# Side-chain swaps in a nanobody against a Mycobacteriales toxin

An arginine stands out from a helix of this Mycobacteriales toxin, and the starting nanobody meets it with CDR2. Nearby, CDR3 covers a hydrophobic patch and reaches a strand and an acidic stretch of helix. All structures and binding effects here are computed, and none comes from a laboratory test.

Target sequence: MTVSRYTVNITSTARKELAKIVRANAQLGKQLGSAIDALADNPRPHGCKKLQSVEGYRIRVREYRVLYTVSDAAITVQVFRVSKRGAAY

Starting nanobody: EVQLLESGGGEVQPGGSLRLSCAASGFTFDDDFSSWYRQAPGKQREWVSVIDSGGITNYAESVKGRFTISRDNAKNTLYLQMSSLRAEDTAVYYCVRGGYKNIGPRFKFLEYWGQGTLVTVKP

Modelled complex:
């Protein structure tokens, strides 16, 4: 472990959203999980965008967005929503 | 280490029934799903059914109304009750359990597969 890595946390809300997706489509659930895990290595990957009205960022996976915050001071990422694109937030 | 052991396979006549079981041992995790998959000779593996920790189920269209997935959490065992079996149901059936888990700083989707149990529906 020679590289600085962010700790990836997930809120109970986002966890429940992921569970619903996995029940309907395990492959998509794996893709979402992989994208979220990759934030540990790079919390601001190519294609991420900063949110305008709330603190944080989003990345897109298929028809879904993953909304998260980054604390560079605490070296943490917190995923707080996983929702379909075009949904509120 | 998580180990999954399927049982209950065998030969059955068309229209018959079988109940598959999948016992888990070793460290278990709170899985977001428990599933059955199957693979017929010469074909791609296909999803059959899923049940989550809250008991919500889903089924492939080809098995709806004929197969029922269930869990016994006290025994850490997954079941597939199969009825009205057809020749096209002949396959090796796999138990799969998975979910998301934090491992240190990482967020991993873990998936464990059993060895499979053969179901043969005789012509």

Numbering is sequential along each chain and follows no antibody scheme. The arginine is target Arg23, the hydrophobic patch includes target Val8, Ile10, Leu18, Val22 and Ile36, and the acids are target Asp37 and Asp41. Every swap is in the binder. Each mutant is built on and compared with the current lead, the best design so far, which at first is the starting nanobody.

## Phe109→Arg

Phe109→Arg is predicted to make a far worse binder. In the current lead, this CDR3 ring lies against target Val22 and Lys30. With arginine, the nanobody has no reliable placement on the toxin, so its new contacts are unknown. Trading a hydrophobic ring for a positive charge beside a target lysine is a plausible cause. The swap is dropped.

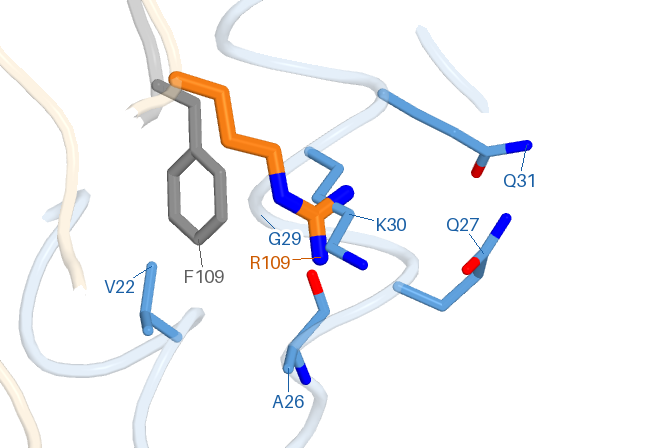
Phe109→Arg laid onto the earlier pose, with the old side chain gray, the new one orange and target residues, including Val22 and Lys30, blue. Only one of the repeated predictions is pictured each time, with dashes for its possible hydrogen bonds; the text goes by what most predictions agree on, which may be fewer bonds.

## Ile56→Gln + Lys101→Asp

Predicted binding by the Ile56→Gln + Lys101→Asp mutant falls far behind that of the current lead. Gln56 in CDR2 rests against target Arg23, as the isoleucine does. Lys101 in CDR3 only grazes target Arg15, and its replacement finds no lasting partner.

The losses appear elsewhere in the binder: Asp32 gives up its salt bridge to target Arg15, Tyr100 its backbone hydrogen bond to the same arginine, and Asn102 its hydrogen bond to the backbone of target Val8. The charge reversal may unsettle CDR3, though the effects of the swaps cannot be separated. Neither is kept.

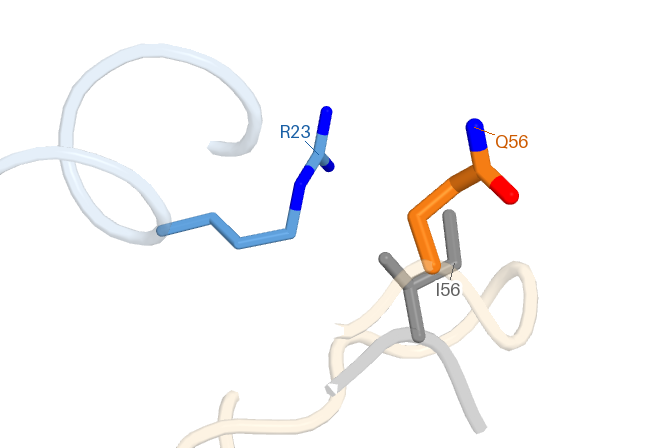
Ile56→Gln beside target Arg23.

## Lys101→Thr + Phe107→Asn

The Lys101→Thr + Phe107→Asn change seems to hurt predicted binding badly. Binder Lys101 is peripheral, but Phe107 sits among target Val8, Ile10, Leu18 and Ile36, with its backbone hydrogen-bonded to target Asp37. The mutant yields no trustworthy complex. A small polar amide would cover that greasy surface poorly, which makes Asn107 the likelier cause, although it is not tested alone. Both swaps are discarded.

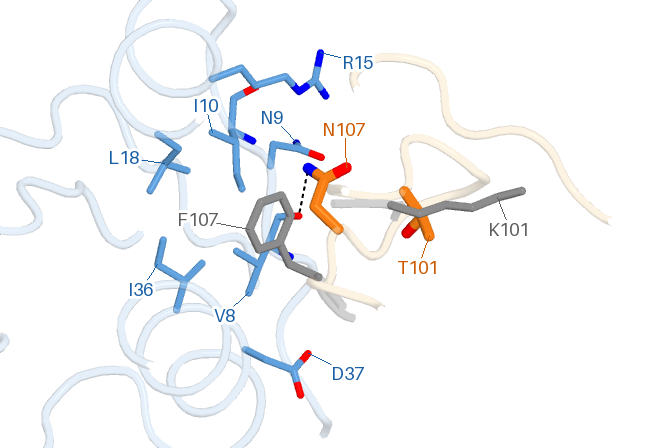
Lys101→Thr + Phe107→Asn with target residues including Val8, Ile10, Arg15, Leu18 and Ile36.

## Phe109→Val

The binder with Phe109→Val is expected to hold the target less tightly than the current lead. Valine still touches target Lys30 and picks up Gly33, but it does not reach Val22. Binder Asp52 also stops packing against target Arg23. Hydrophobic character alone appears insufficient at position 109, where a short branched side chain covers less than a ring. Phenylalanine stays.

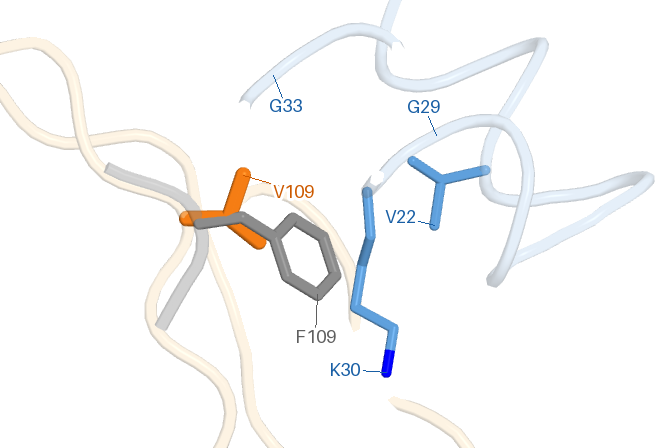
Phe109→Val with target Val22, Gly29, Lys30 and Gly33.

## Tyr100→Phe

The computed effect of Tyr100→Phe is that binding gets stronger. The CDR3 tyrosine lies on target Leu18 and Val22, hydrogen-bonds to the backbone of Gly29, and uses its own backbone to bond to target Arg15. Phenylalanine loses those polar links, keeps the packing and adds target Gly33, while binder Phe109 slips off target Val22.

Without its hydroxyl, the ring may settle closer to the helix, where glycine leaves room. This mutant becomes the current lead.

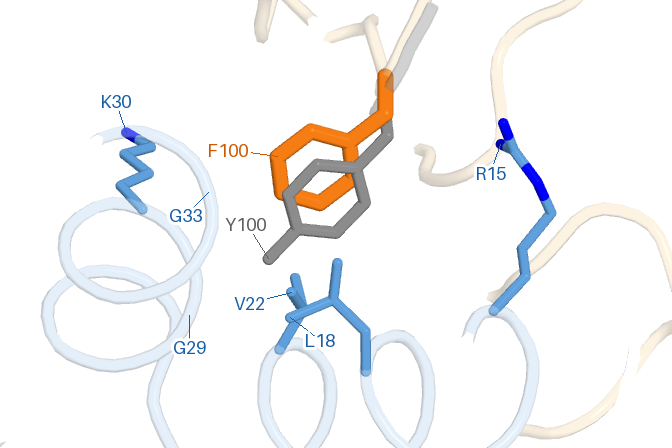
Tyr100→Phe with target Arg15, Leu18, Val22, Gly29, Lys30 and Gly33.

## Asp31→Ile

With Asp31→Ile, predicted binding goes down. Neither side chain at this CDR1 position holds a persistent contact with the toxin. Elsewhere, binder Phe33 leaves target Ala19, and binder Asn58 loses a hydrogen bond to the backbone of target Arg23. The effect may be indirect, since contacts at the swapped position do not explain it. Asp31 is retained.

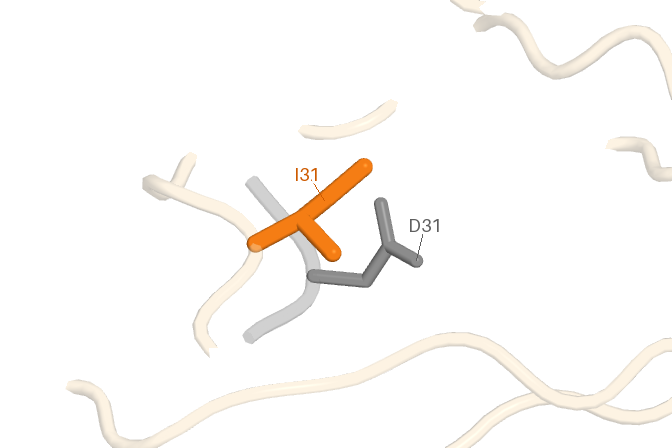
Asp31→Ile, with no target residue near enough to draw.

## Val50→Trp + Glu111→Asp

The prediction for Val50→Trp + Glu111→Asp is a worse binder. Asp111 in CDR3 preserves the glutamate's salt bridge to target Lys30. In CDR2, Val50 touches target Arg23, and tryptophan extends that contact to Ala24. New hydrogen bonds run from binder Ser35 and Tyr37 to the target backbone between Arg23 and Asn25.

In exchange, binder Asp52 and Ile56 stop packing on target Arg23, and binder Phe33 leaves target Ala19. The bulky indole may rearrange a fit that is already snug, so that the added bonds do not repay the losses. The current lead is unchanged.

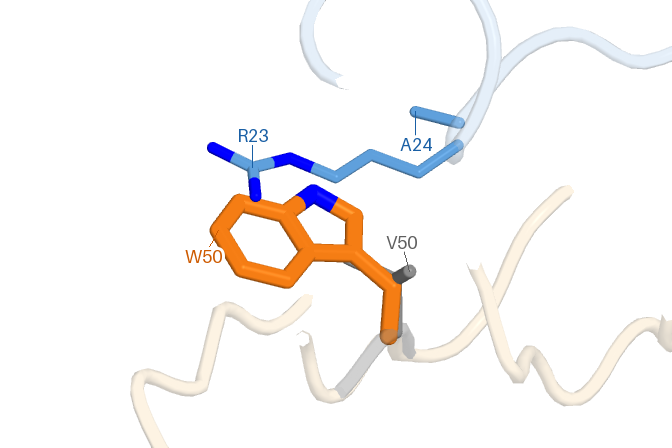
Val50→Trp beside target Arg23 and Ala24, with the old binder laid onto the new pose.

## Phe100→Leu

Modelled binding by the Phe100→Leu mutant trails that of the current lead by a wide margin. The phenylalanine spans target Leu18, Val22 and Gly33, whereas the leucine mutant cannot be placed with confidence. Since leucine is also hydrophobic, the site probably depends on the reach and flat face of a ring. The swap is not kept.

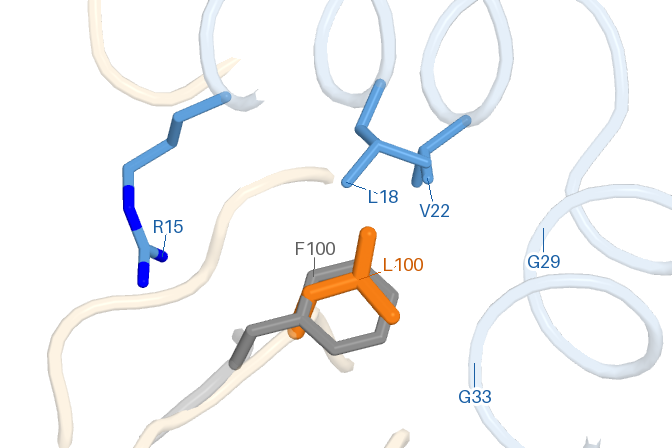
Phe100→Leu with target residues including Leu18, Val22 and Gly33.

## Phe100→Tyr + Phe109→Trp

The Phe100→Tyr + Phe109→Trp change seems to help predicted binding. The restored Tyr100 stays on target Leu18 and Val22 and trades the Gly33 contact for its hydrogen bond to the Gly29 backbone. Binder Phe109 touches only target Lys30 in the current lead, while tryptophan spans both Lys30 and Val22. Binder Asn102 also gains a hydrogen bond to target Arg15.

This mutant becomes the current lead. It differs from the starting nanobody only by Trp109 and outranks a design that already beats the start, so tryptophan accounts for the net gain, plausibly through its broader packing surface.

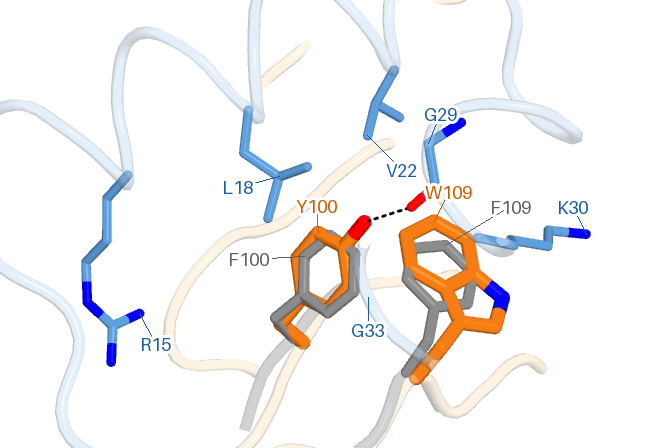
Phe100→Tyr + Phe109→Trp with target residues including Leu18, Val22, Gly29 and Lys30.

## Val50→Tyr + Phe107→Met

The binder with Val50→Tyr + Phe107→Met is predicted to bind far less avidly than the current lead. Its position on the toxin is too uncertain to read contacts from. Tyrosine may crowd target Arg23 where valine fits, and flexible methionine may be a poor substitute for the ring among target Val8, Ile10, Leu18 and Ile36. Either swap could be responsible, and neither goes forward.

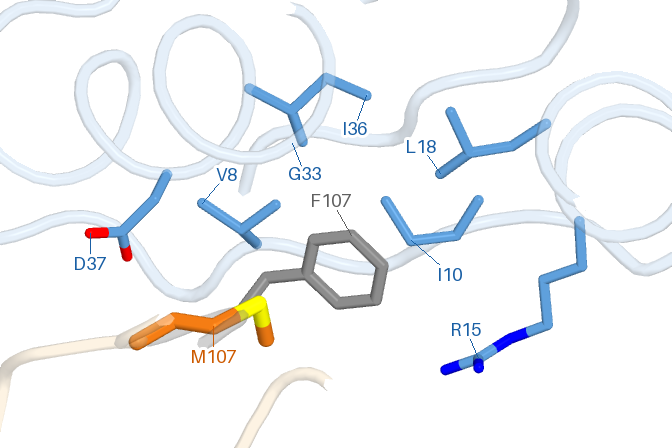
Phe107→Met laid onto the earlier pose, with target residues including Val8, Ile10, Leu18 and Ile36.

## Asp31→Glu + Ile56→Tyr

The expected effect of Asp31→Glu + Ile56→Tyr is weaker binding. In the current lead, binder Asp31 now forms a salt bridge with target Arg15. Glutamate carries the same charge but only brushes that arginine, which suggests that side-chain length matters. Binder Tyr56 lies against target Arg23 as isoleucine does, though a cost from its bulk cannot be excluded. Both swaps are dropped.

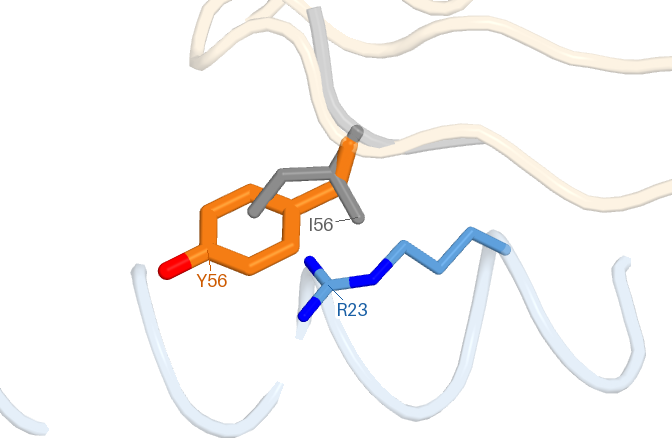
Ile56→Tyr beside target Arg23.

## Phe33→Val + Trp109→Phe

With Phe33→Val + Trp109→Phe, computed binding drops sharply. Phe33 in CDR1 covers target Ala19 and Val22, but valine reaches only Val22. Binder Phe109 keeps the tryptophan's partners, target Val22 and Lys30. Farther off, binder Asn58 loses its bond to the backbone of target Arg23, and binder Arg106 loses its bond to the backbone of target Asp37 and its packing on Ala40.

Undoing Trp109 presumably explains part of the fall, and the smaller side chain at position 33 may add to it. The current lead stands.

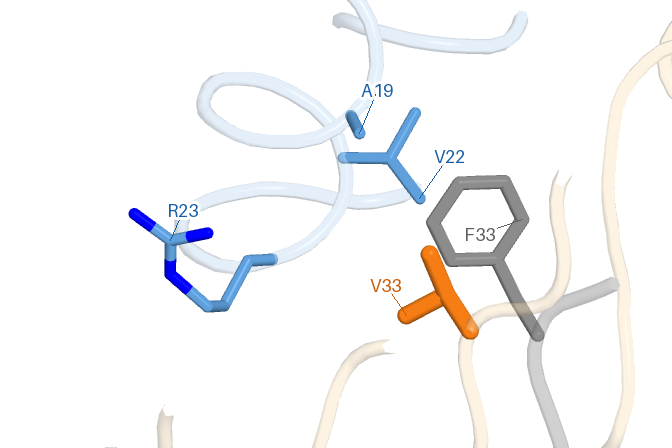
Phe33→Val with target Ala19, Val22 and Arg23.

## Ser34→Ala

Ser34→Ala is predicted to be a roughly neutral change. Neither serine nor alanine at this CDR1 position is in regular contact with the target, so the hydroxyl appears to contribute little to the interface. The current lead keeps its serine.

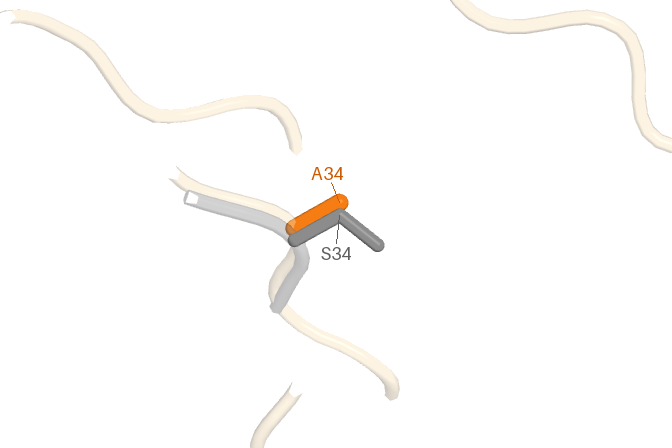
Ser34→Ala, with no target residue close enough to show.

## Asp52→Glu + Arg106→Tyr

Predicted binding by the Asp52→Glu + Arg106→Tyr mutant lags far behind that of the current lead. Binder Glu52 keeps the salt bridge to target Arg23 but loses the aspartate's packing against it. Arg106 in CDR3 forms salt bridges with target Asp37 and Asp41, bonds to the Asp37 backbone and lies against Asp37 and Ala40. Tyrosine replaces all of this with packing on target Arg5, and binder Pro105 comes away from target Thr7.

Removing a positive charge near target Arg5 might offer some relief, but losing the acidic partners probably costs much more. The share due to Glu52 is unknown, and neither swap is kept.

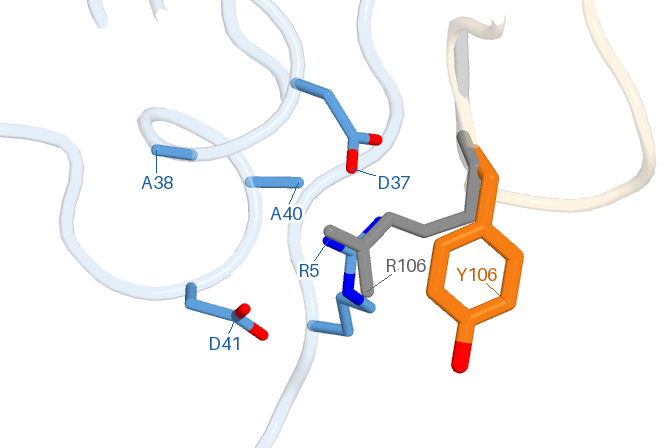
Arg106→Tyr with target Arg5, Asp37, Ala38, Ala40 and Asp41.

## Tyr100→Gln

The Tyr100→Gln change seems to do severe harm to modelled binding. No dependable complex emerges. Glutamine could in principle hydrogen-bond to the backbone of target Gly29 as tyrosine does, but it has no ring to lay across target Leu18 and Val22. Together with the leucine result, this points to a need for an aromatic side chain. Tyr100 stays.

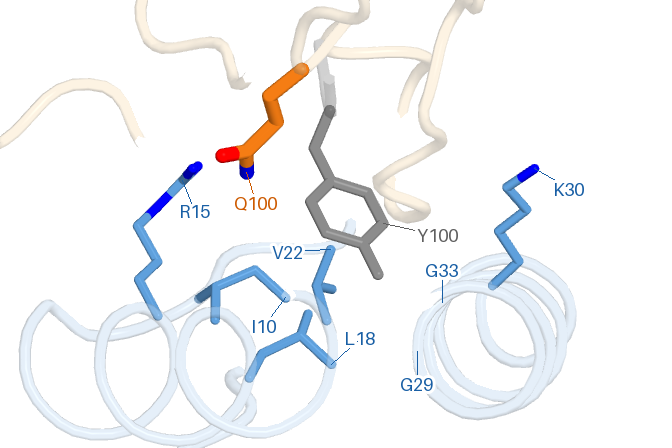
Tyr100→Gln laid onto the earlier pose, with target residues including Leu18, Val22 and Gly29.

## Asn58→Asp

The binder with Asn58→Asp is expected to bind less avidly than the current lead. The CDR2 asparagine hydrogen-bonds to the backbone of target Arg23, while aspartate merely skims Arg23 and Ala24. The two side chains are nearly the same shape, but the amide can donate a hydrogen bond to a backbone carbonyl and the carboxylate cannot, which likely explains the loss. The swap is discarded.

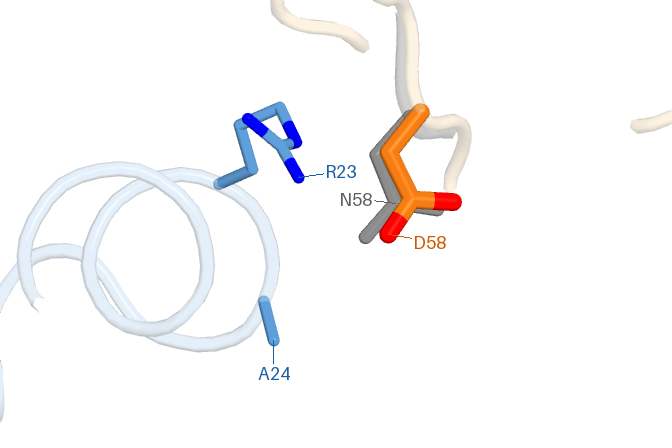
Asn58→Asp beside target Arg23 and Ala24.

## Gly98→Leu

The predicted effect of Gly98→Leu is stronger binding. The glycine, near the base of CDR3, has no stable contact with the toxin, and leucine makes only a glancing one with target Ala26. So light a touch does not readily explain the gain. Leucine may fill space at the interface edge or restrict a flexible loop, but both ideas are conjecture. This mutant becomes the current lead, carrying Leu98 alongside Trp109.

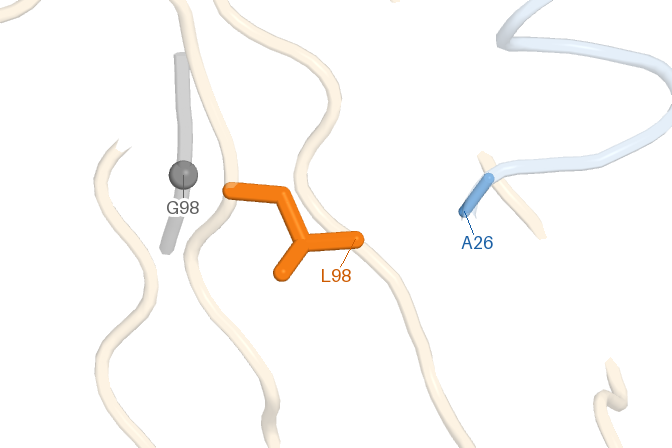
Gly98→Leu beside target Ala26.

## Asp52→Gly + Ile56→Val

With Asp52→Gly + Ile56→Val, predicted binding falls steeply. Binder Val56 still rests on target Arg23, but Gly52 supplies neither the aspartate's salt bridge nor its packing. The nanobody shifts on the toxin, and binder Arg106 loses its hydrogen bond to the backbone of target Asp37. The charge pair at target Arg23 may help set the whole binder's orientation, although the smaller valine could contribute too. Neither swap goes forward.

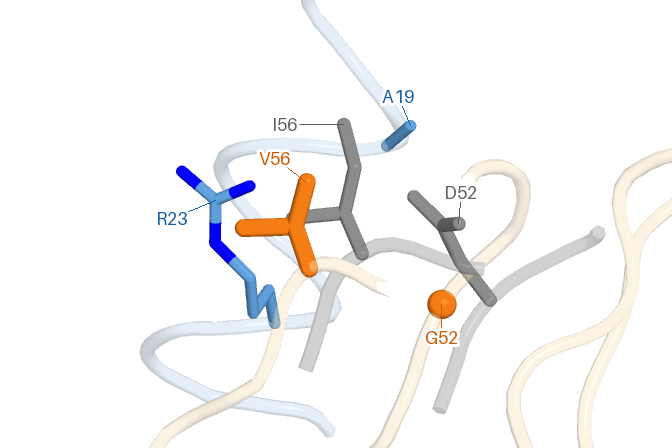
Asp52→Gly + Ile56→Val with target Ala19 and Arg23.

## Tyr100→Phe alongside Leu98 and Trp109

In this background, Tyr100→Phe is computed to be about neutral. As before, the ring keeps target Leu18 and Val22, gives up the bond to the Gly29 backbone and gains Gly33. The same exchange is favorable in the starting nanobody, so its value apparently depends on the rest of CDR3. The current lead keeps tyrosine.

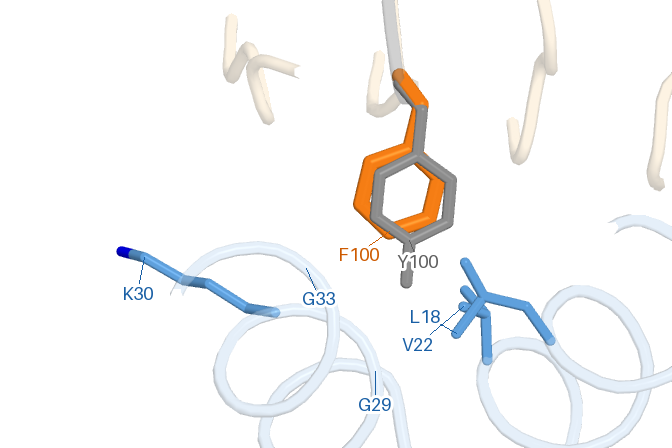
Tyr100→Phe with target Leu18, Val22, Gly29, Lys30 and Gly33.

## The resulting design: Gly98→Leu + Phe109→Trp

The best design overall carries Gly98→Leu + Phe109→Trp, with position 100 back at its original tyrosine. It is predicted to bind far better than the starting nanobody, and its interface is modelled with confidence.

Final sequence: EVQLLESGGGEVQPGGSLRLSCAASGFTFDDDFSSWYRQAPGKQREWVSVIDSGGITNYAESVKGRFTISRDNAKNTLYLQMSSLRAEDTAVYYCVRLGYKNIGPRFKWLEYWGQGTLVTVKP

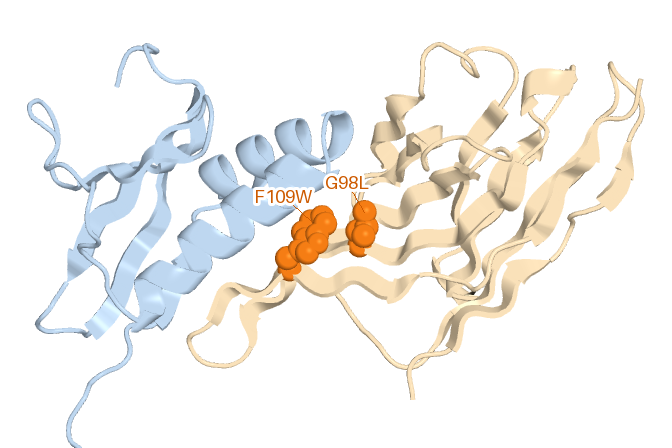
The whole final complex, with the target pale blue, the binder pale orange and the changed side chains, Leu98 and Trp109, as orange spheres.

## What this target wants from a binder

The predictions favor aromatic side chains over the toxin's hydrophobic patch. Binder position 100 takes tyrosine or phenylalanine against target Leu18 and Val22, and position 109 does best with tryptophan across target Val22 and Lys30. Binder Phe107 and Phe33 cover more of this surface and look worth keeping, though their replacements appear only in double mutants. Leucine is preferred to glycine at binder position 98, for reasons the contacts leave open.

Around that core, the predictions favor matched charges and well-placed hydrogen bonds. Target Arg23 is held by binder Asp52, with Val50 and Ile56 packed against it and the Asn58 amide bonded to its backbone. Binder Arg106 and Lys108 meet the acidic helix, binder Asp31 pairs with target Arg15, and binder Asn102 and Pro105 bond to the target strand at Val8. Among these, only Asp31 and Asn58 are tested by single swaps.

The predictions argue against non-aromatic side chains at binder positions 100 and 109, isoleucine at 31 and aspartate at 58. With less certainty, because the swaps come in pairs, they also disfavor bulky rings at 50 and removing the charge at 52 or 106.